# Reshaping a Nanobody Against an Archaeal LTD Domain-Containing Protein

Target, LTD domain-containing protein from Archaea: MKSSNRVIIGHINHNPHGKDTPDKLNEEYVILENEGDEKISLAGWTLTDETATGARRHVYKFPQAVSLSSREKAYIHTGPGEDSFEEGKPSKWILHWGRHAFIWNNEGDTATLFDTEGNKVDSLQVVTLKAT
Starting nanobody, the first template, numbered sequentially along the chain: QVQLQESGGGLVQAGGSLRLSCAASGSISGINQMGWYRQAPGKLRELVAAIFRDGEINYADSVKGRFTISRDNAKNTVYLQMNSLKAEDTAVYYCNADLRVGSILLSYWGQGTQVTVSS

Predicted starting complex, target first:
Amino acid sequence: MKSSNRVIIGHINHNPHGKDTPDKLNEEYVILENEGDEKISLAGWTLTDETATGARRHVYKFPQAVSLSSREKAYIHTGPGEDSFEEGKPSKWILHWGRHAFIWNNEGDTATLFDTEGNKVDSLQVVTLKAT
Amino acid sequence: QVQLQESGGGLVQAGGSLRLSCAASGSISGINQMGWYRQAPGKLRELVAAIFRDGEINYADSVKGRFTISRDNAKNTVYLQMNSLKAEDTAVYYCNADLRVGSILLSYWGQGTQVTVSS
């Protein structure tokens, strides 16, 4: 097994209630980050959700053009929109799942990232807590 | 455990300014992102501004150019400078801190502070 893959799910911005217009759906997103030094193609990789009961509901497949150089990010927004690449420090992809409903609106949902061979690259479970 | 203490809310005239503060304390190593969300009565909670550990900042389109998020790392405090306030900015503003621990994103929320913009 090669462990040189350094792409992680760095963050999930979720909206736990309601369903709405495309504007509101795109306030929900997952952020991937390449923590490694080498450019990695995400072409054909998939991002999935899993509920607390373990059901896999939705699959996002990355377009052929998407790759991440070191420290670059990919934002995968839930709703529809035009995909783009924004140059910056670091540069980032703005990608769109194209859904009509929120994905990450329940506590315990898990985002899981798979490579083209079906290997799990990373997963991240959202747990909401009240600060004391 | 994490404590989040919000302050700086209140009543202000349209066109005015307020500055919100949120100080994080407790088991706060590993904070990946801090930010502000808001919720008006009968509406969904929405992102206002977030600042990530690497310094990247995201704003909601509705506040770009009017609000500025900043962070004081020594105090583990984030600030939201709100200028040119409008009636539509009226909401409870919640501080959020997200910590990545292994495969879990622990999402902490403050108690909220009311911002009311009068015309």

The structures described here, and every rise or fall in binding, are computed; none has been measured.

## Tyr108→Arg

Q: Tyr108, in the binder's CDR3, packs on the target's Leu129 and Ala131. I need a binder predicted to be at least as good as the template. Does the Tyr108→Arg variant clear that bar?

A: No, it is predicted to fall short, so the template stays. Arg108 still packs on Leu129 but loses Ala131, and nearby Val2, Gln3 and Leu4 lose their contacts with Thr132 and Ala131. Probably a charged chain suits this greasy patch less well than an aromatic ring.

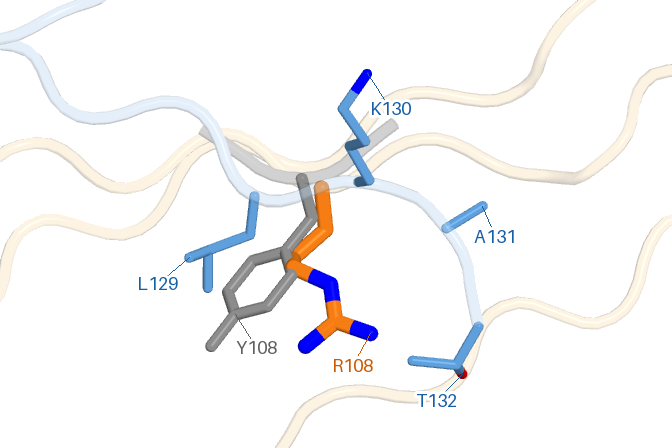
Close-up of Tyr108→Arg with target residues Leu129, Lys130, Ala131 and Thr132; the old side chain is gray, the new one orange and the target blue. The close-ups each come from a single predicted structure, whose polar contacts are dashed; the discussion ignores those that don't recur across predictions.

## Asn58→His and Tyr108→Phe

Q: Asn58, in CDR2, hydrogen-bonds to the target's Tyr75, while Tyr108 packs on Leu129 and Ala131. Would replacing them together with His and Phe be a predicted gain or a loss for binding to the target?

A: A loss, by prediction, and the template is unchanged. His58 makes only slight contact with Tyr29, Phe108 keeps Leu129 alone, and Trp109 loses a backbone hydrogen bond with Leu129. The lost polar contact at Tyr75 may matter, but the pair cannot be separated here.

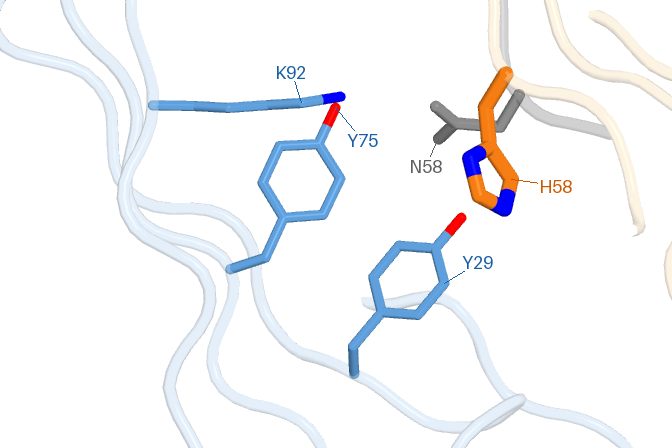
Close-up of Asn58→His, with target residues Tyr29, Tyr75 and Lys92.

## Ser103→Pro and Leu105→Ile

Q: Both residues sit in CDR3. Ser103 pairs backbone to backbone with the target's Gln125; Leu105 does so with Gln125 and Val127, and its side chain packs on Ile12 and Leu124. What is the expected affinity change for the double variant?

A: A decrease is predicted, and the template stands. The backbone bonds survive, but Ile105 loses Ile12, and Ile104 and Leu106 both lose their packing on Val127. A likely reason is that the reshaped side chains fill the greasy surface less well; which replacement costs more is unknown.

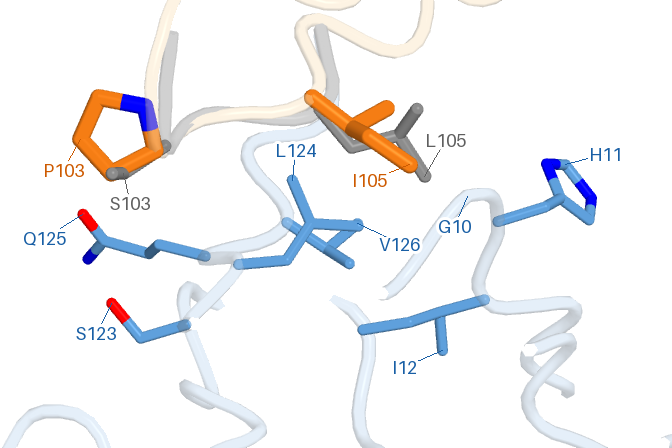
Close-up of Ser103→Pro and Leu105→Ile, with target residues from Gly10 to Ile12 and from Ser123 to Val126.

## Phe52→Asn

Q: Phe52, in CDR2, packs on the target's His11 and Ile31. After the Phe52→Asn replacement, is the predicted binding going down?

A: Yes, and by a large margin, so the template remains. The model offers no placement of this variant that can be trusted, so no new contacts can be read. Small, polar Asn probably cannot replace the broad greasy surface of Phe.

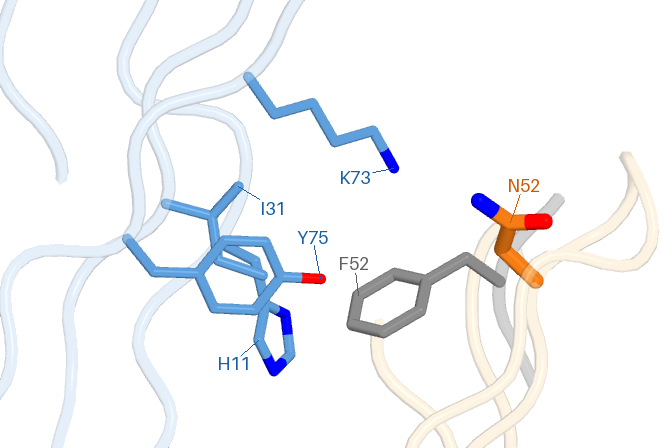
Close-up of Phe52→Asn, the variant laid onto the earlier design's pose, with target residues His11, Ile31, Lys73 and Tyr75.

## Gln33→Arg and Leu106→Asn

Q: Gln33, in CDR1, hydrogen-bonds to the target's His11 and packs on it. Leu106, in CDR3, packs on Val127 and Leu129. Does replacing them with Arg and Asn leave the predicted binding intact?

A: Yes, and it is predicted to improve it. Both replacements carry forward in a new template. Arg33 hydrogen-bonds to His11 and also Asn13, while Asn106 keeps only Leu129. Elsewhere, Arg100 gains a bond to the backbone of Ser123, and Leu105 packs on Val126. The longer Arg plausibly helps by reaching further, though this variant cannot divide the credit.

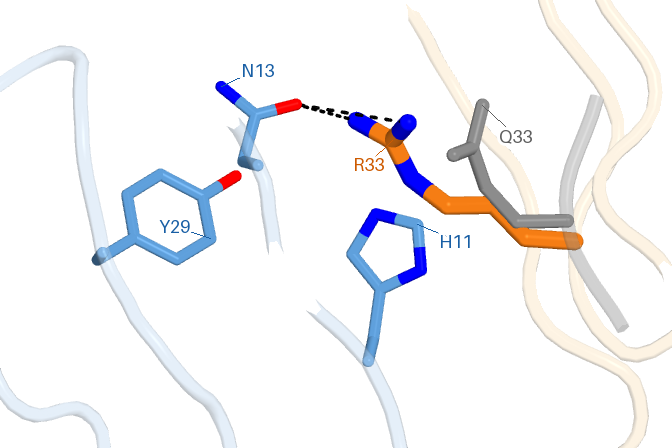
Close-up of Gln33→Arg, with target residues His11, Asn13 and Tyr29.

## Gly102→Asp

Q: Gly102, in CDR3, has no steady contact with the target. Does the Gly102→Asp variant clear the bar of matching the template's predicted binding?

A: No, it is predicted to fall far short, and the template holds. No reliable pose emerges, so contacts cannot explain the result. Perhaps the loop needs the flexibility of Gly, which has no side chain.

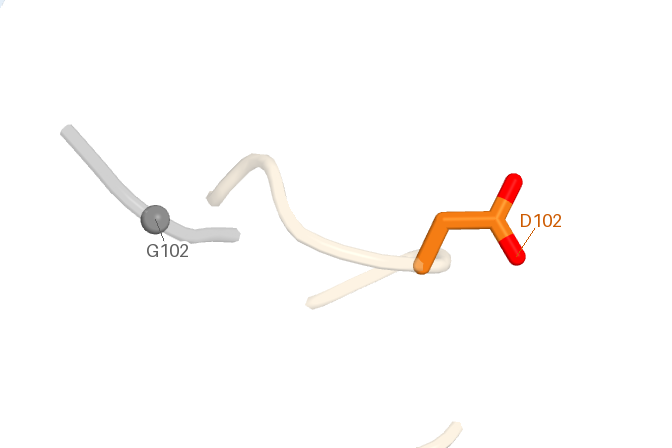
Close-up of Gly102→Asp, the variant laid onto the earlier design's pose, with no target residue close enough to be drawn.

## Asp98→Glu

Q: Asp98, in CDR3, hydrogen-bonds to the target's His11 and packs on it. Would Asp98→Glu be a predicted gain or a loss?

A: A gain, by prediction, and Glu98 joins the template. It keeps the hydrogen bond to His11, though not the packing. Asp54 also no longer sits close to the target's Glu33, which has the same charge. Easing that repulsion may help, but the contacts give only a partial explanation.

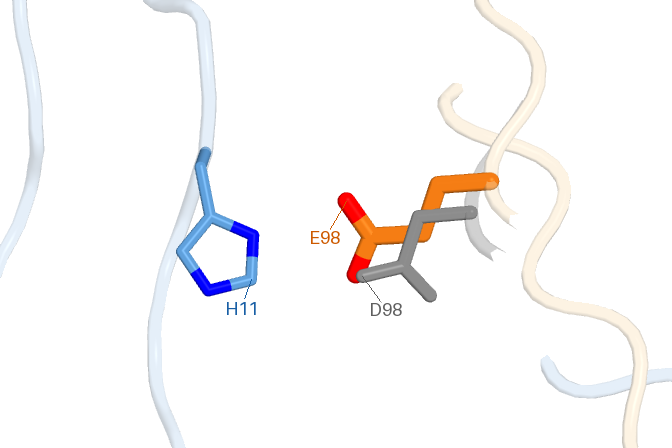
Close-up of Asp98→Glu, with target residue His11.

## Glu56→Arg

Q: Glu56, in CDR2, forms salt bridges with the target's Lys73 and Lys92, hydrogen-bonds to Tyr75, and packs on Lys73, Tyr75 and Pro90. What is the expected affinity change for Glu56→Arg?

A: A large decrease is predicted, and the template is kept. The variant has no dependable pose. The likely reason is charge: Arg would put a positive group where two lysines had a negative partner.

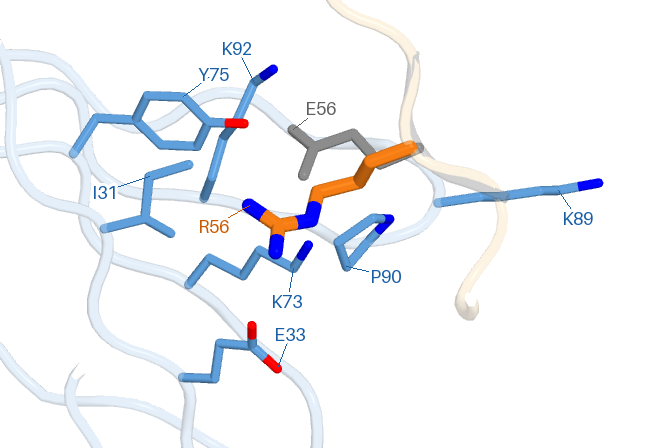
Close-up of Glu56→Arg, the variant laid onto the earlier design's pose, with target residues including Glu33, Lys73, Tyr75 and Lys92.

## Asn58→His and Ile104→His

Q: In the current template, Asn58 hydrogen-bonds to the target's Tyr29 and Tyr75, and Ile104, in CDR3, packs on Val127. With His at both positions, is the predicted binding going down?

A: Yes, it drops far, and the template stays. His58 keeps both hydrogen bonds and packs on both tyrosines. His104 turns to Gln125, bonding to it and packing on it, and gives up Val127. Val2, Leu4 and Glu56 each lose a contact. Trading a greasy contact for a polar one may be part of the cost, but two replacements are mixed here.

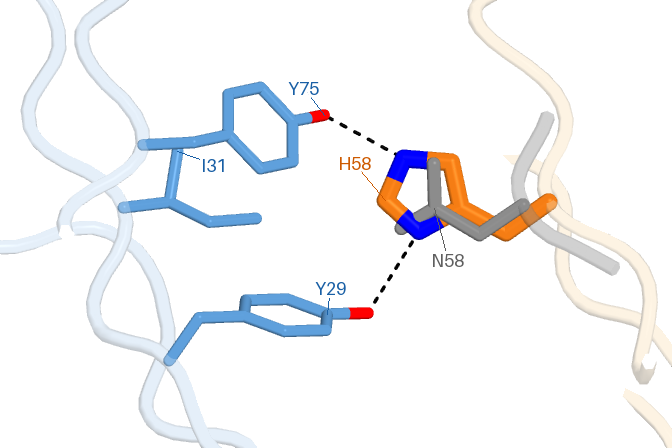
Close-up of Asn58→His, with target residues Tyr29, Ile31 and Tyr75.

## Asn58→His

Q: Now His58 comes alone, in place of the Asn that hydrogen-bonds to Tyr29 and Tyr75. Does it leave the predicted binding intact?

A: No, it is predicted to impair binding, and the template keeps Asn58. His58 holds both hydrogen bonds and adds packing on both tyrosines, and Arg33 bonds to Asn13. Yet Glu56 loses its packing on Lys73 and Tyr75. Perhaps the bulkier ring crowds its neighbor Glu56.

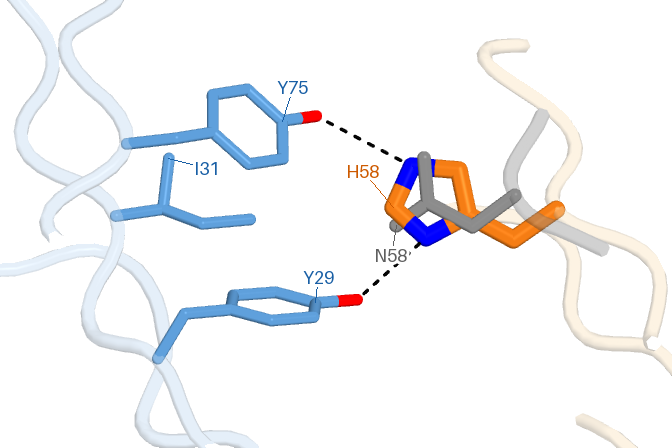
Close-up of Asn58→His, with target residues Tyr29, Ile31 and Tyr75.

## Ser107→Arg

Q: Ser107, in CDR3, pairs through its backbone with the target's Val127 and Leu129. Does the Ser107→Arg variant clear the bar of matching the template's predicted binding?

A: No, it is predicted to fall far below it, and the template stands. The modelled complex is too uncertain to read contacts from. A long, charged side chain may not fit where the two backbones run close together.

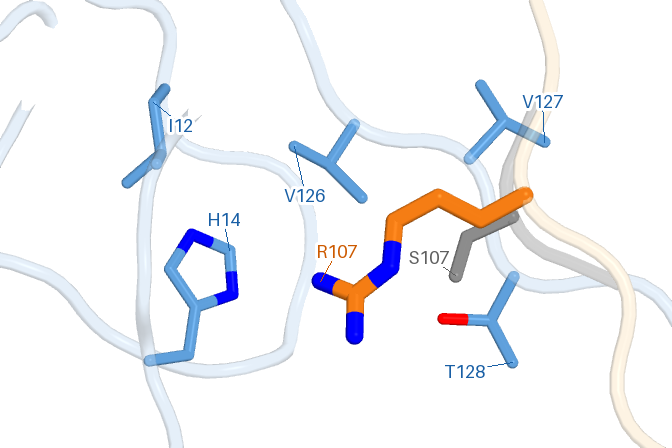
Close-up of Ser107→Arg, the variant laid onto the earlier design's pose, with target residues Ile12, His14, Val126, Val127 and Thr128.

## Arg33→Ser

Q: Arg33, carried in the template, packs on the target's His11. Would Arg33→Ser be a predicted gain or a loss?

A: A heavy loss, by prediction, so Arg33 stays. Ser33 has no steady contact with the target, Arg100 loses its bond to the backbone of Ser123, and Asp54 again sits near Glu33. Ser is probably too short to reach His11.

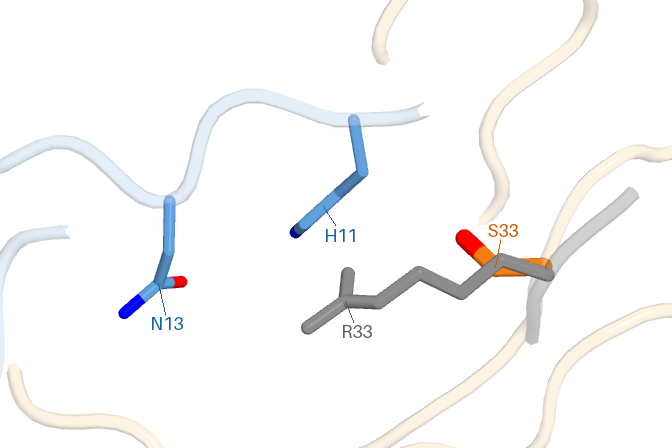
Close-up of Arg33→Ser, with target residues His11 and Asn13.

## Ile104→His and Tyr108→Phe

Q: Ile104 packs on the target's Val127, and Tyr108 on Leu129 and Ala131. What is the expected affinity change when they become His and Phe?

A: A decrease is predicted, and the template is unchanged. His104 bonds to Gln125 and packs on it and on Val127, but Phe108 loses Ala131, and backbone bonds from Val2 and Trp109 vanish. The added polar contact apparently does not repay these losses, and neither replacement can be blamed alone.

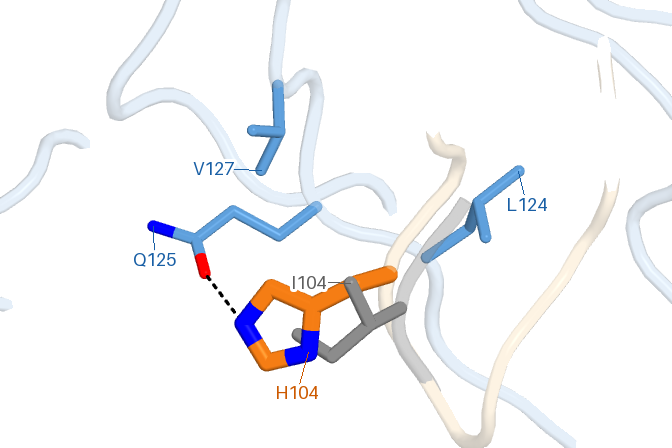
Close-up of Ile104→His, with target residues Leu124, Gln125 and Val127.

## Ser103→Gly

Q: Ser103 meets the target's Gln125 backbone to backbone. After Ser103→Gly, is the predicted binding going down?

A: Yes, it goes down, and Ser103 remains in the template. The backbone bond to Gln125 is still there, so the contacts do not explain the loss. A more flexible loop is one possibility.

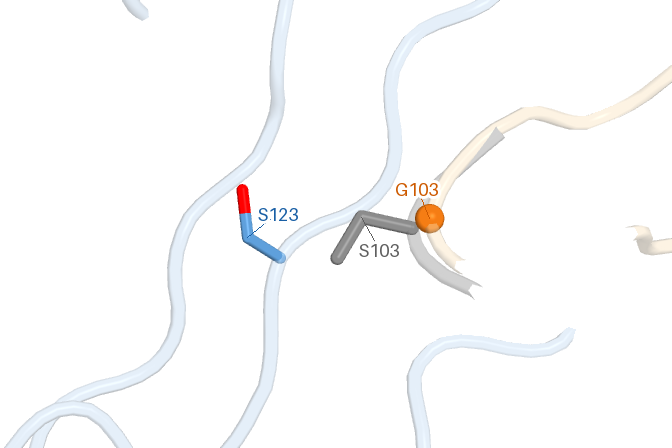
Close-up of Ser103→Gly, with target residue Ser123.

## Leu105→Lys

Q: Leu105 packs on the target's Leu124 and Val126 and pairs through its backbone with Gln125 and Val127. Does Leu105→Lys leave the predicted binding intact?

A: No, it is predicted to impair binding severely, and the template stays. Lys105 bonds to the backbone of Ile12 and still packs on Leu124, but its own backbone bonds and the Val126 contact are gone. Ser107 also loses its bond with Val127. A charged chain is probably a poor match for this greasy surface.

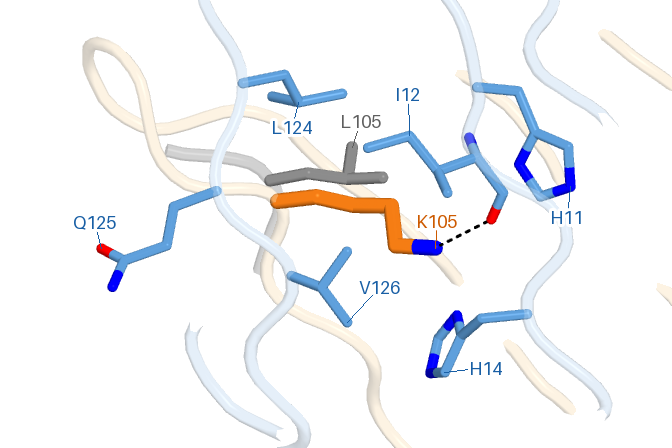
Close-up of Leu105→Lys, with target residues including Ile12, Leu124, Gln125 and Val126.

## Asn106→Ser

Q: Asn106, carried in the template, packs on the target's Leu129. Does the Asn106→Ser variant clear the bar of matching the template's predicted binding?

A: No, it is predicted to fall far short. Ser106 still packs on Leu129, but Trp109 loses a backbone bond with Leu129, Asn58 loses Tyr75, and Leu105 loses Val126. The smaller side chain may support its surroundings less well.

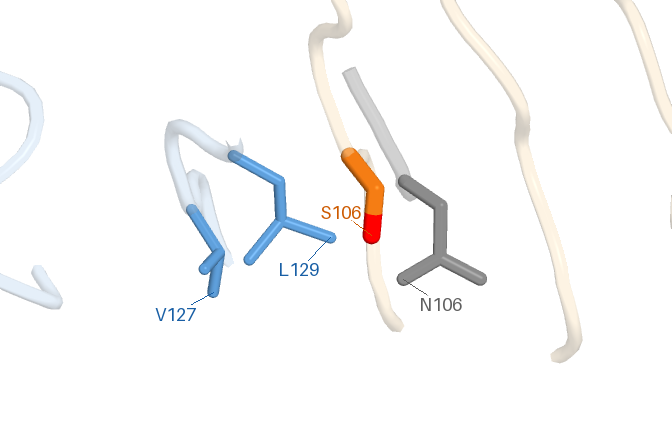
Close-up of Asn106→Ser, with target residues Val127 and Leu129.

## The Best Design

The last template is the overall best, carrying Gln33→Arg, Leu106→Asn and Asp98→Glu. It is predicted to bind far better than the start, with moderate confidence in its modelled interface.

Final design: QVQLQESGGGLVQAGGSLRLSCAASGSISGINRMGWYRQAPGKLRELVAAIFRDGEINYADSVKGRFTISRDNAKNTVYLQMNSLKAEDTAVYYCNAELRVGSILNSYWGQGTQVTVSS

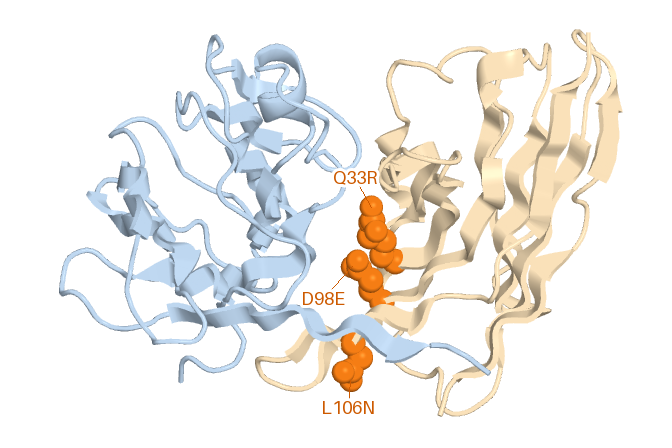
The whole final complex, target pale blue and binder pale orange, with the side chains that differ from the start as orange spheres.

## What This Target Wants From a Binder

The predictions favor a CDR3 that pairs backbone to backbone with the target strand from Gln125 to Ala131. Keep Leu at 105, since Lys costs much; Ile there was tried only alongside another change. Keep Ser at 103 and 107, and Gly at 102. Ile104 and Tyr108 look best left greasy and aromatic, though the evidence on Ile104 comes only from paired replacements. Asn106 is favored over Ser, but its advantage over Leu was never isolated.

Around His11, the predictions favor a long, positive Arg at 33, an acidic Glu at 98 and a broad aromatic Phe at 52. Near Lys73 and Lys92, they favor a negative Glu at 56, with a compact Asn at 58 beside it. What to avoid is positive charge at 56, charged side chains along the greasy stretch of CDR3, and small polar substitutes at 33 or 52.